Student: An aspartate on a helix of our target, a DUF503 domain-containing protein from Planctomycetota, is ringed by hydrogen bonds from a nanobody's CDR2 loop.

The target is: MLKVGILQLHIEIPWAESLKDKRSVIKSIKDKTRRRFNVSISEFDNLDVPNGASLAIVMAGTDAKYILGALDKFRETMREWPEANLIDHQVEIL

The starting nanobody is: EVQLVESGGGVVQPGGSLRLSCAASGFSGDDDLQAWYRQAAGIERELIASIGEFGSTLYVDSVKGRFTISRDNSENTMYLQMNSLRAEDTGLYYCARGDLDFPQYDYWGQGTLVTVSS

Structure prediction before any mutation:
Amino acid sequence: MLKVGILQLHIEIPWAESLKDKRSVIKSIKDKTRRRFNVSISEFDNLDVPNGASLAIVMAGTDAKYILGALDKFRETMREWPEANLIDHQVEIL
Amino acid sequence: EVQLVESGGGVVQPGGSLRLSCAASGFSGDDDLQAWYRQAAGIERELIASIGEFGSTLYVDSVKGRFTISRDNSENTMYLQMNSLRAEDTGLYYCARGDLDFPQYDYWGQGTLVTVSS
């Protein structure tokens, strides 16, 4: 049975003074995420805000507990990210 | 070896509460996925709640707001607090544990029976 997990993250990058600064951080997050996790990741809001970002992380599978586990582990890596502060998150499994 | 043992089941009136426990042994603790399943008579086991290694939780709609999954890492024990119990919550409750790296190899307890009846 198809299950889809959706994790929304809201981060801030307090040192960023330009969109170029922000995009460097976002690229690093995306690159590491794609190497470690089998997920789709994209920025979905606040695209023109230089010191903040809203990220969507989406994972498809067949077992909700494994999807939850993967998204939970990804969120923990973001909580510890050195150049960005995790402000808020929301998880939903359909 | 690897063991999961459920406890805390029993008979309770509608509107009552029960707390289930799942004691685990033989697990390393890394990448552990923990869940409660429920099996009513004649029906396949259904996932009702899950908790990730770092605290994210999942509940099916039928138990949302009434059941709470939690765990105590120091005692390697997972809990299910069940409030506002209904007759349709009657069933055999299993704890399950999986490993994120090995999704086809879940471990199961033997189940604890919960009966909600007046």

Tutor: That is target Asp72, numbering each chain sequentially rather than by an antibody scheme. Every structure and outcome here is a computed prediction, with nothing measured at the bench. Each round is compared with the incumbent, the best design so far, and only improvements are carried forward.

Student: Does S50N cost us anything in binding?

Tutor: Yes, predicted binding falls sharply. Ser50 in CDR2 rests against target Lys65, and with asparagine the binder cannot be placed reliably. The spot may be too tight for a larger side chain.

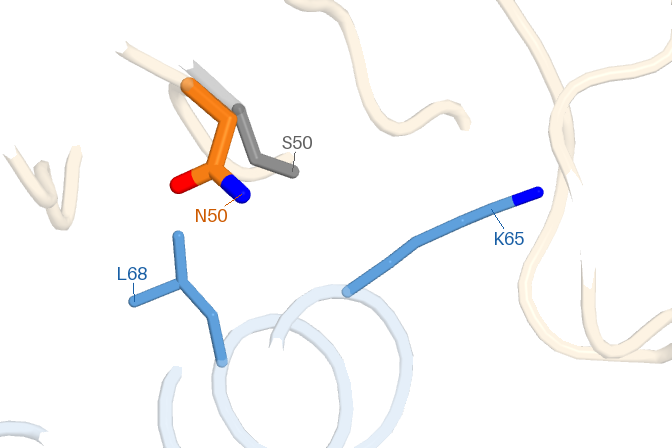
S50N, with the old side chain gray, the new one orange, and target Lys65 and Leu68 blue. Dashes in these pictures mark polar contacts in a single prediction; the description keeps to bonds found in a majority of the models.

Student: What's S56K likely to do to binding?

Tutor: Likely diminish it greatly. Ser56 in CDR2 touches target Leu68 and hydrogen-bonds to Asp72 and Arg75. The lysine variant has no dependable placement. Lysine might seem to suit an aspartate, but it removes the hydroxyl and probably brings positive charge near Arg75.

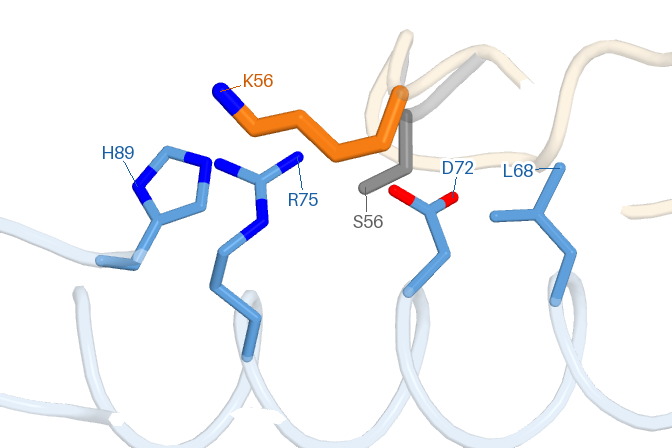
S56K overlaid on the earlier design's pose, with target Leu68, Asp72 and Arg75.

Student: Does D106E make this binder stickier?

Tutor: No, it is predicted to be about equally sticky. Asp106 in CDR3 forms a salt bridge with target Lys65 and a hydrogen bond to Tyr66. Glutamate keeps the bridge and remains near the like charge of target Asp63. It loses the Tyr66 contacts but lies against Lys65, while binder Leu100 reaches target Lys73, perhaps an even trade.

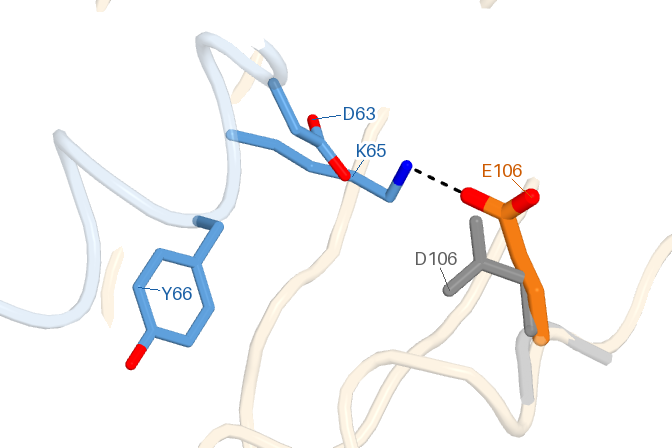
D106E with target Asp63, Lys65 and Tyr66.

Student: Does G98I cost us any binding?

Tutor: Yes, the computed loss is large. Gly98 in CDR3 only grazes target Tyr66, and isoleucine leaves the binding arrangement uncertain. A branched side chain may crowd the site or distort the loop.

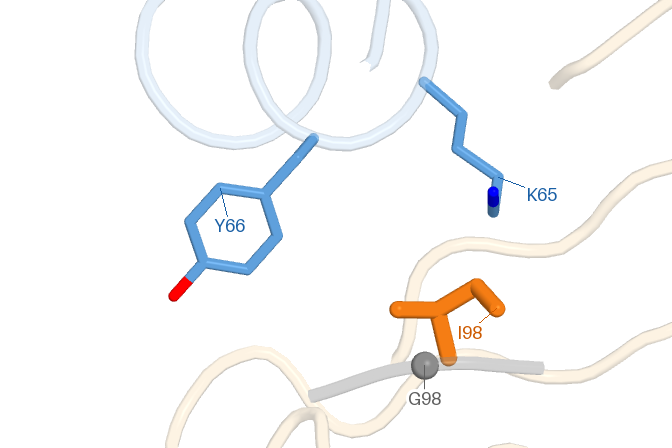
G98I with target Lys65 and Tyr66.

Student: What's L58Y likely to do?

Tutor: Likely nothing to predicted binding. Leu58 in CDR2 covers a hydrophobic patch of target Ala64, Leu68 and Ile93, and tyrosine's ring covers it too. Added contacts, from binder Leu47 to target Ala64 and binder Leu100 to target Lys73, bring no evident benefit.

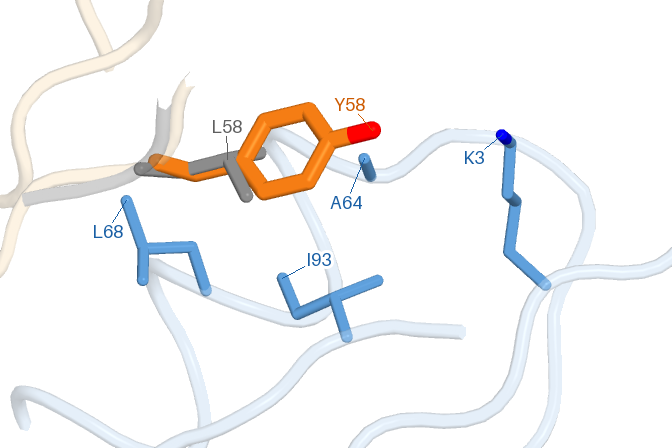
L58Y with target Ala64, Leu68 and Ile93.

Student: Does L100W make the binder stickier?

Tutor: No, it is modelled as less sticky. Leu100 in CDR3 lies across target Tyr66, Gly69 and Ala70. Tryptophan may be awkward to fit in this incumbent, but there is no trustworthy structure to show why.

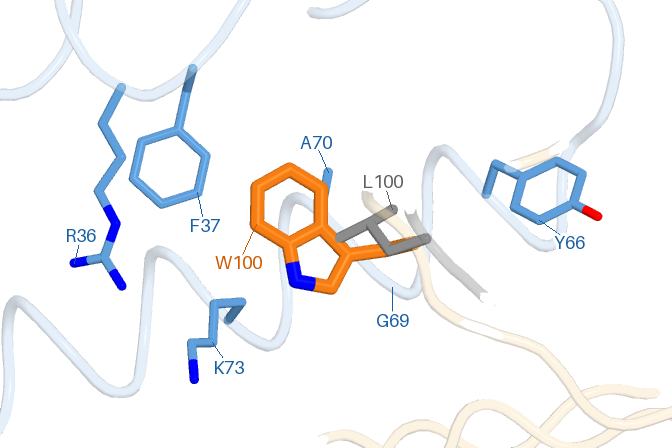
L100W with target Tyr66, Gly69, Ala70 and Lys73.

Student: Does G52A cost us anything?

Tutor: No, it gains predicted binding and joins the incumbent. Gly52 in CDR2 hardly reaches target Leu68 and Asp72, whereas alanine sits against both. Its methyl group plausibly fills a small gap, and may also steady the loop that hydrogen-bonds to Asp72.

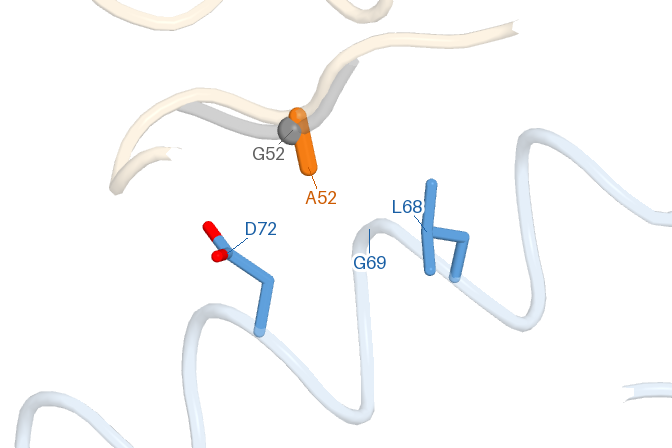
G52A with target Leu68, Gly69 and Asp72.

Student: What's L33I likely to do to binding?

Tutor: The prediction is that it enhances it, so the swap is kept. Both side chains at this CDR1 position contact target Lys65 and Tyr66, so the contacts don't explain the gain. Isoleucine branches nearer the backbone and may simply fit better.

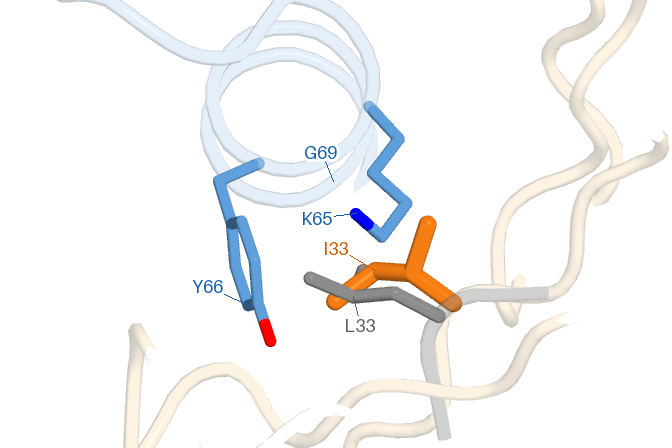
L33I with target Lys65, Tyr66 and Gly69.

Student: Do F102S and Y105Q together make it stickier?

Tutor: Yes, stickier by prediction, and both enter the incumbent. In CDR3, Phe102 and Tyr105 only brush target Tyr66. Ser102 still does, while Gln105 has no lasting contact. Shedding two peripheral rings might help the loop settle, but the contacts offer no explanation, and neither swap can be credited alone.

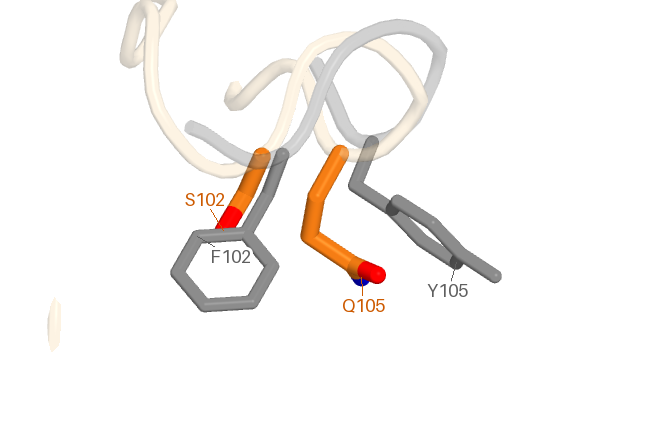
F102S and Y105Q, with no target residue close enough to draw.

Student: Do S56T and T57S cost us binding?

Tutor: Yes, predicted binding drops. Thr56 keeps serine's hydrogen bonds to target Asp72 and Arg75 and adds contact with Val91. Binder position 57 skims target Leu68 and Val91 either way, but binder Leu58 loses target Ala64. The pair may nudge CDR2 out of position, though the blame can't be divided.

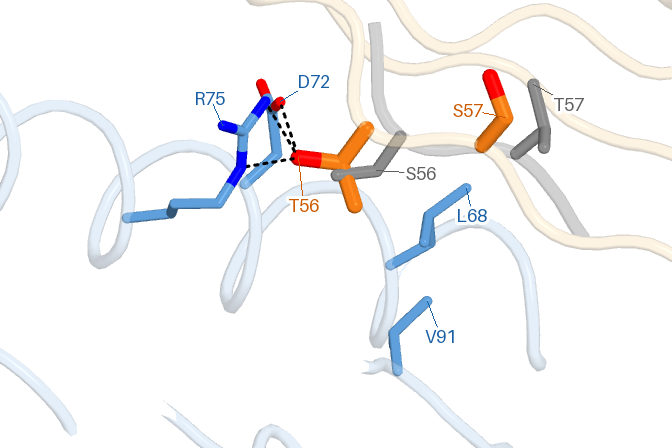
S56T and T57S with target Leu68, Asp72, Arg75 and Val91.

Student: What's G98H likely to do?

Tutor: It is expected to diminish binding. Histidine presses against target Lys65 and Tyr66, where glycine makes almost no contact, and binder Leu100 gains Tyr66. However, binder Asp106 loses its salt bridge to Lys65 and hydrogen bond to Tyr66, even as it escapes target Asp63. As with isoleucine, bulk here seems to disturb the neighbours.

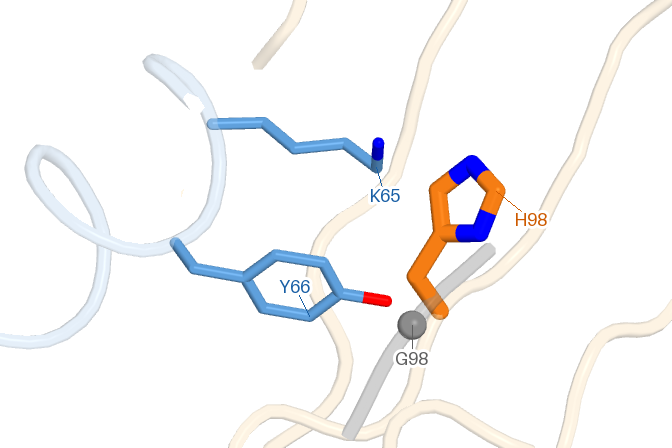
G98H with target Lys65 and Tyr66.

Student: Does S50L make it stickier?

Tutor: No, less sticky in the prediction. Leucine extends serine's contact with target Lys65 to Ala64 and Leu68, but binder Leu58 loses those same two partners. New contacts from binder Leu100 and Pro103 to target Tyr66 don't compensate. Together with asparagine, this suggests that position 50 suits a small residue.

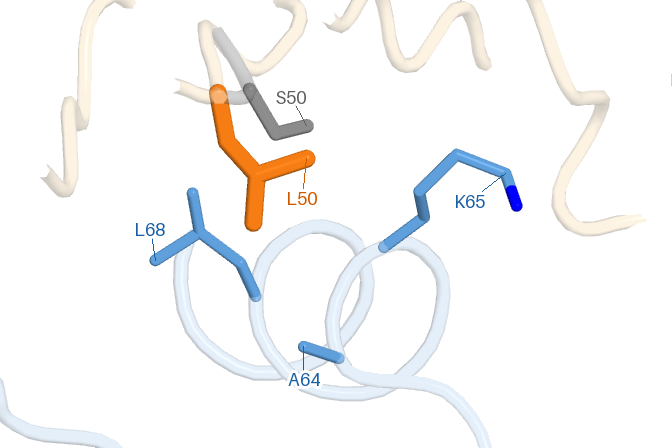
S50L with target Ala64, Lys65 and Leu68.

Student: Does Q34M cost us anything?

Tutor: No cost; predicted binding holds. Neither residue at this CDR1 position engages the target steadily. Binder Leu100 shifts from target Ala70 and Lys73 to Tyr66, and binder Phe54 loses Lys73, with little apparent effect.

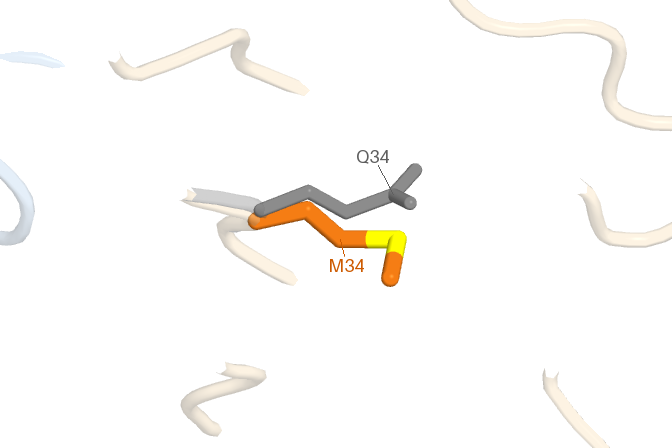
Q34M, with no target residue near enough to show.

Student: What's L58R likely to do to binding?

Tutor: Diminish it severely, by prediction. Leucine covers target Ala64, Leu68 and Ile93, while the arginine variant finds no convincing fit. Since tyrosine is tolerated, the likelier problem is charge on a hydrophobic patch rather than size alone.

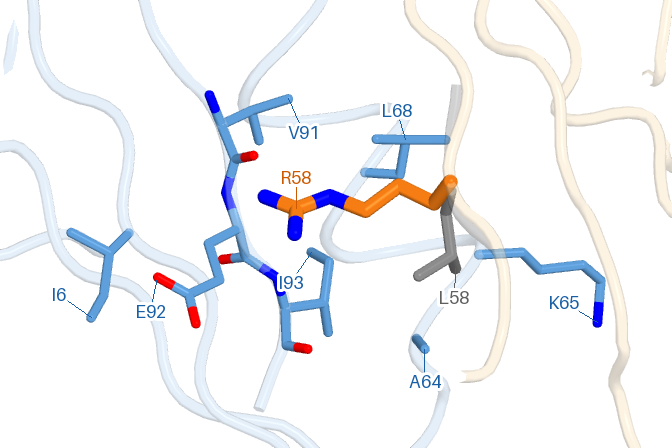
L58R overlaid on the earlier design's pose, with target Ala64, Lys65, Leu68 and Ile93.

Student: Does S28T make the binder stickier?

Tutor: No, about equally sticky as modelled. Neither serine nor threonine at this CDR1 position keeps contact with the target, so the extra methyl presumably has nothing to rest on.

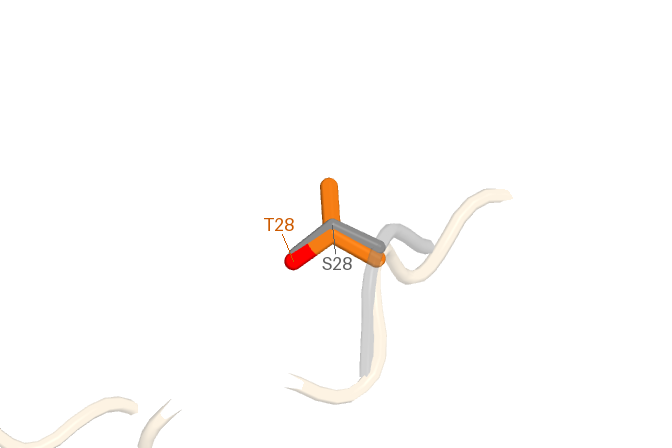
S28T, with no target residue within drawing range.

Student: Do T57S and G98H together cost us binding?

Tutor: Yes, a loss is predicted. Binder position 57 stays marginal, still skimming target Leu68 but no longer Val91. His98 again meets target Lys65 and Tyr66. Binder Leu100 and Pro103 gain contacts with Tyr66, but Leu100 leaves target Ala70 and Lys73, and binder Tyr37 loses its hydrogen bond to Lys65. G98H is unfavorable alone, making it the likelier cause.

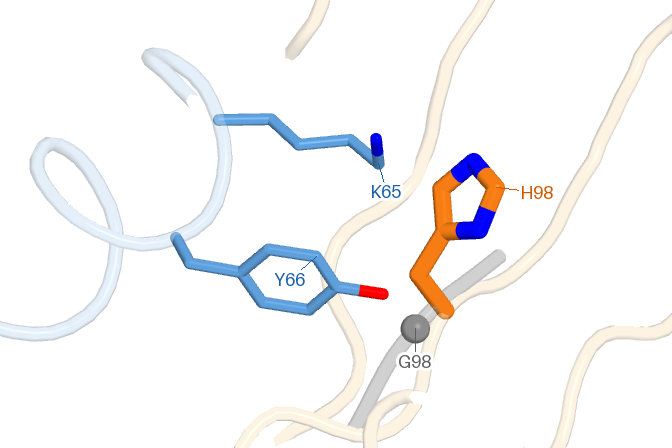
G98H beside target Lys65 and Tyr66.

Student: What's L100W likely to do on the present incumbent?

Tutor: Likely nothing; computed binding is about level. Leu100 now lies on target Gly69, Ala70 and Lys73. Tryptophan keeps those and adds target Phe37 and Tyr66, while binder Asp106 loses its packing against Tyr66. The same swap hurts the starting design, so its effect seems to depend on the swaps adopted since.

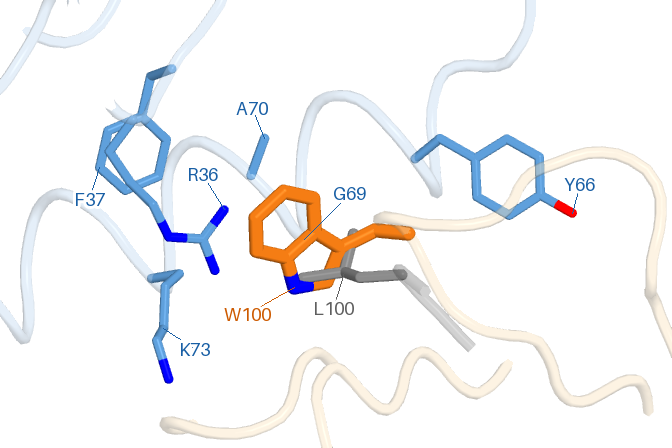
L100W with target Phe37, Tyr66, Gly69, Ala70 and Lys73.

Student: Does G55R make it stickier?

Tutor: No, it is expected to be about equally sticky. Gly55 in CDR2 makes a backbone hydrogen bond to target Asp72, whereas arginine only flanks Asp72 and Arg75, forming no salt bridge. Binder Ile33 gains target Leu68 and binder Leu100 gains target Tyr66, perhaps offsetting that bond and the packing lost at target Ala70 and Lys73.

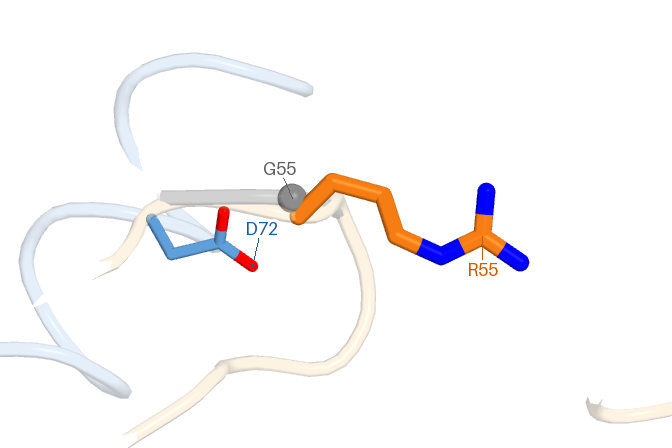
G55R with target Asp72.

Student: Which design comes out best overall?

Tutor: The one carrying G52A, L33I, F102S and Y105Q. It is predicted to bind far better than the start, with moderate confidence in its interface.

Its sequence is: EVQLVESGGGVVQPGGSLRLSCAASGFSGDDDIQAWYRQAAGIERELIASIAEFGSTLYVDSVKGRFTISRDNSENTMYLQMNSLRAEDTGLYYCARGDLDSPQQDYWGQGTLVTVSS

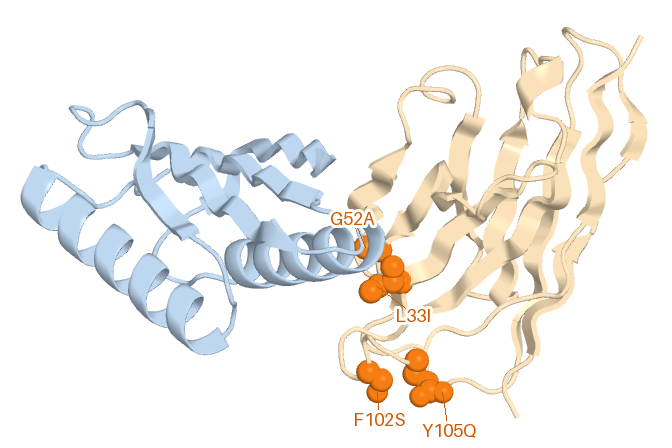
The final complex, with the target pale blue, the binder pale orange, and side chains that differ from the start as orange spheres.

Student: So what does this target want from a binder?

Tutor: The predictions favor a close fit along its helix. Target Asp72 and Arg75 take hydrogen bonds from the CDR2 backbone and a compact Ser56, with alanine preferred over glycine at binder position 52. Binder Phe54 lies over target Asp72, Lys73 and Glu76, and binder Asp31 pairs with Lys73, though no swap tests either.

The target's Ala64, Leu68 and Ile93 patch suits leucine or tyrosine at binder position 58. Around target Lys65 and Tyr66, the favored binder has isoleucine at 33, a hydrogen bond from Tyr37 and an acidic residue at 106. Leucine suffices at 100, and the peripheral rings at 102 and 105 are better replaced, at least as a pair.

The predictions argue against positive charge at binder positions 56 and 58, and against bulk at 50 and 98, where a larger side chain can gain contacts of its own while its neighbours lose theirs.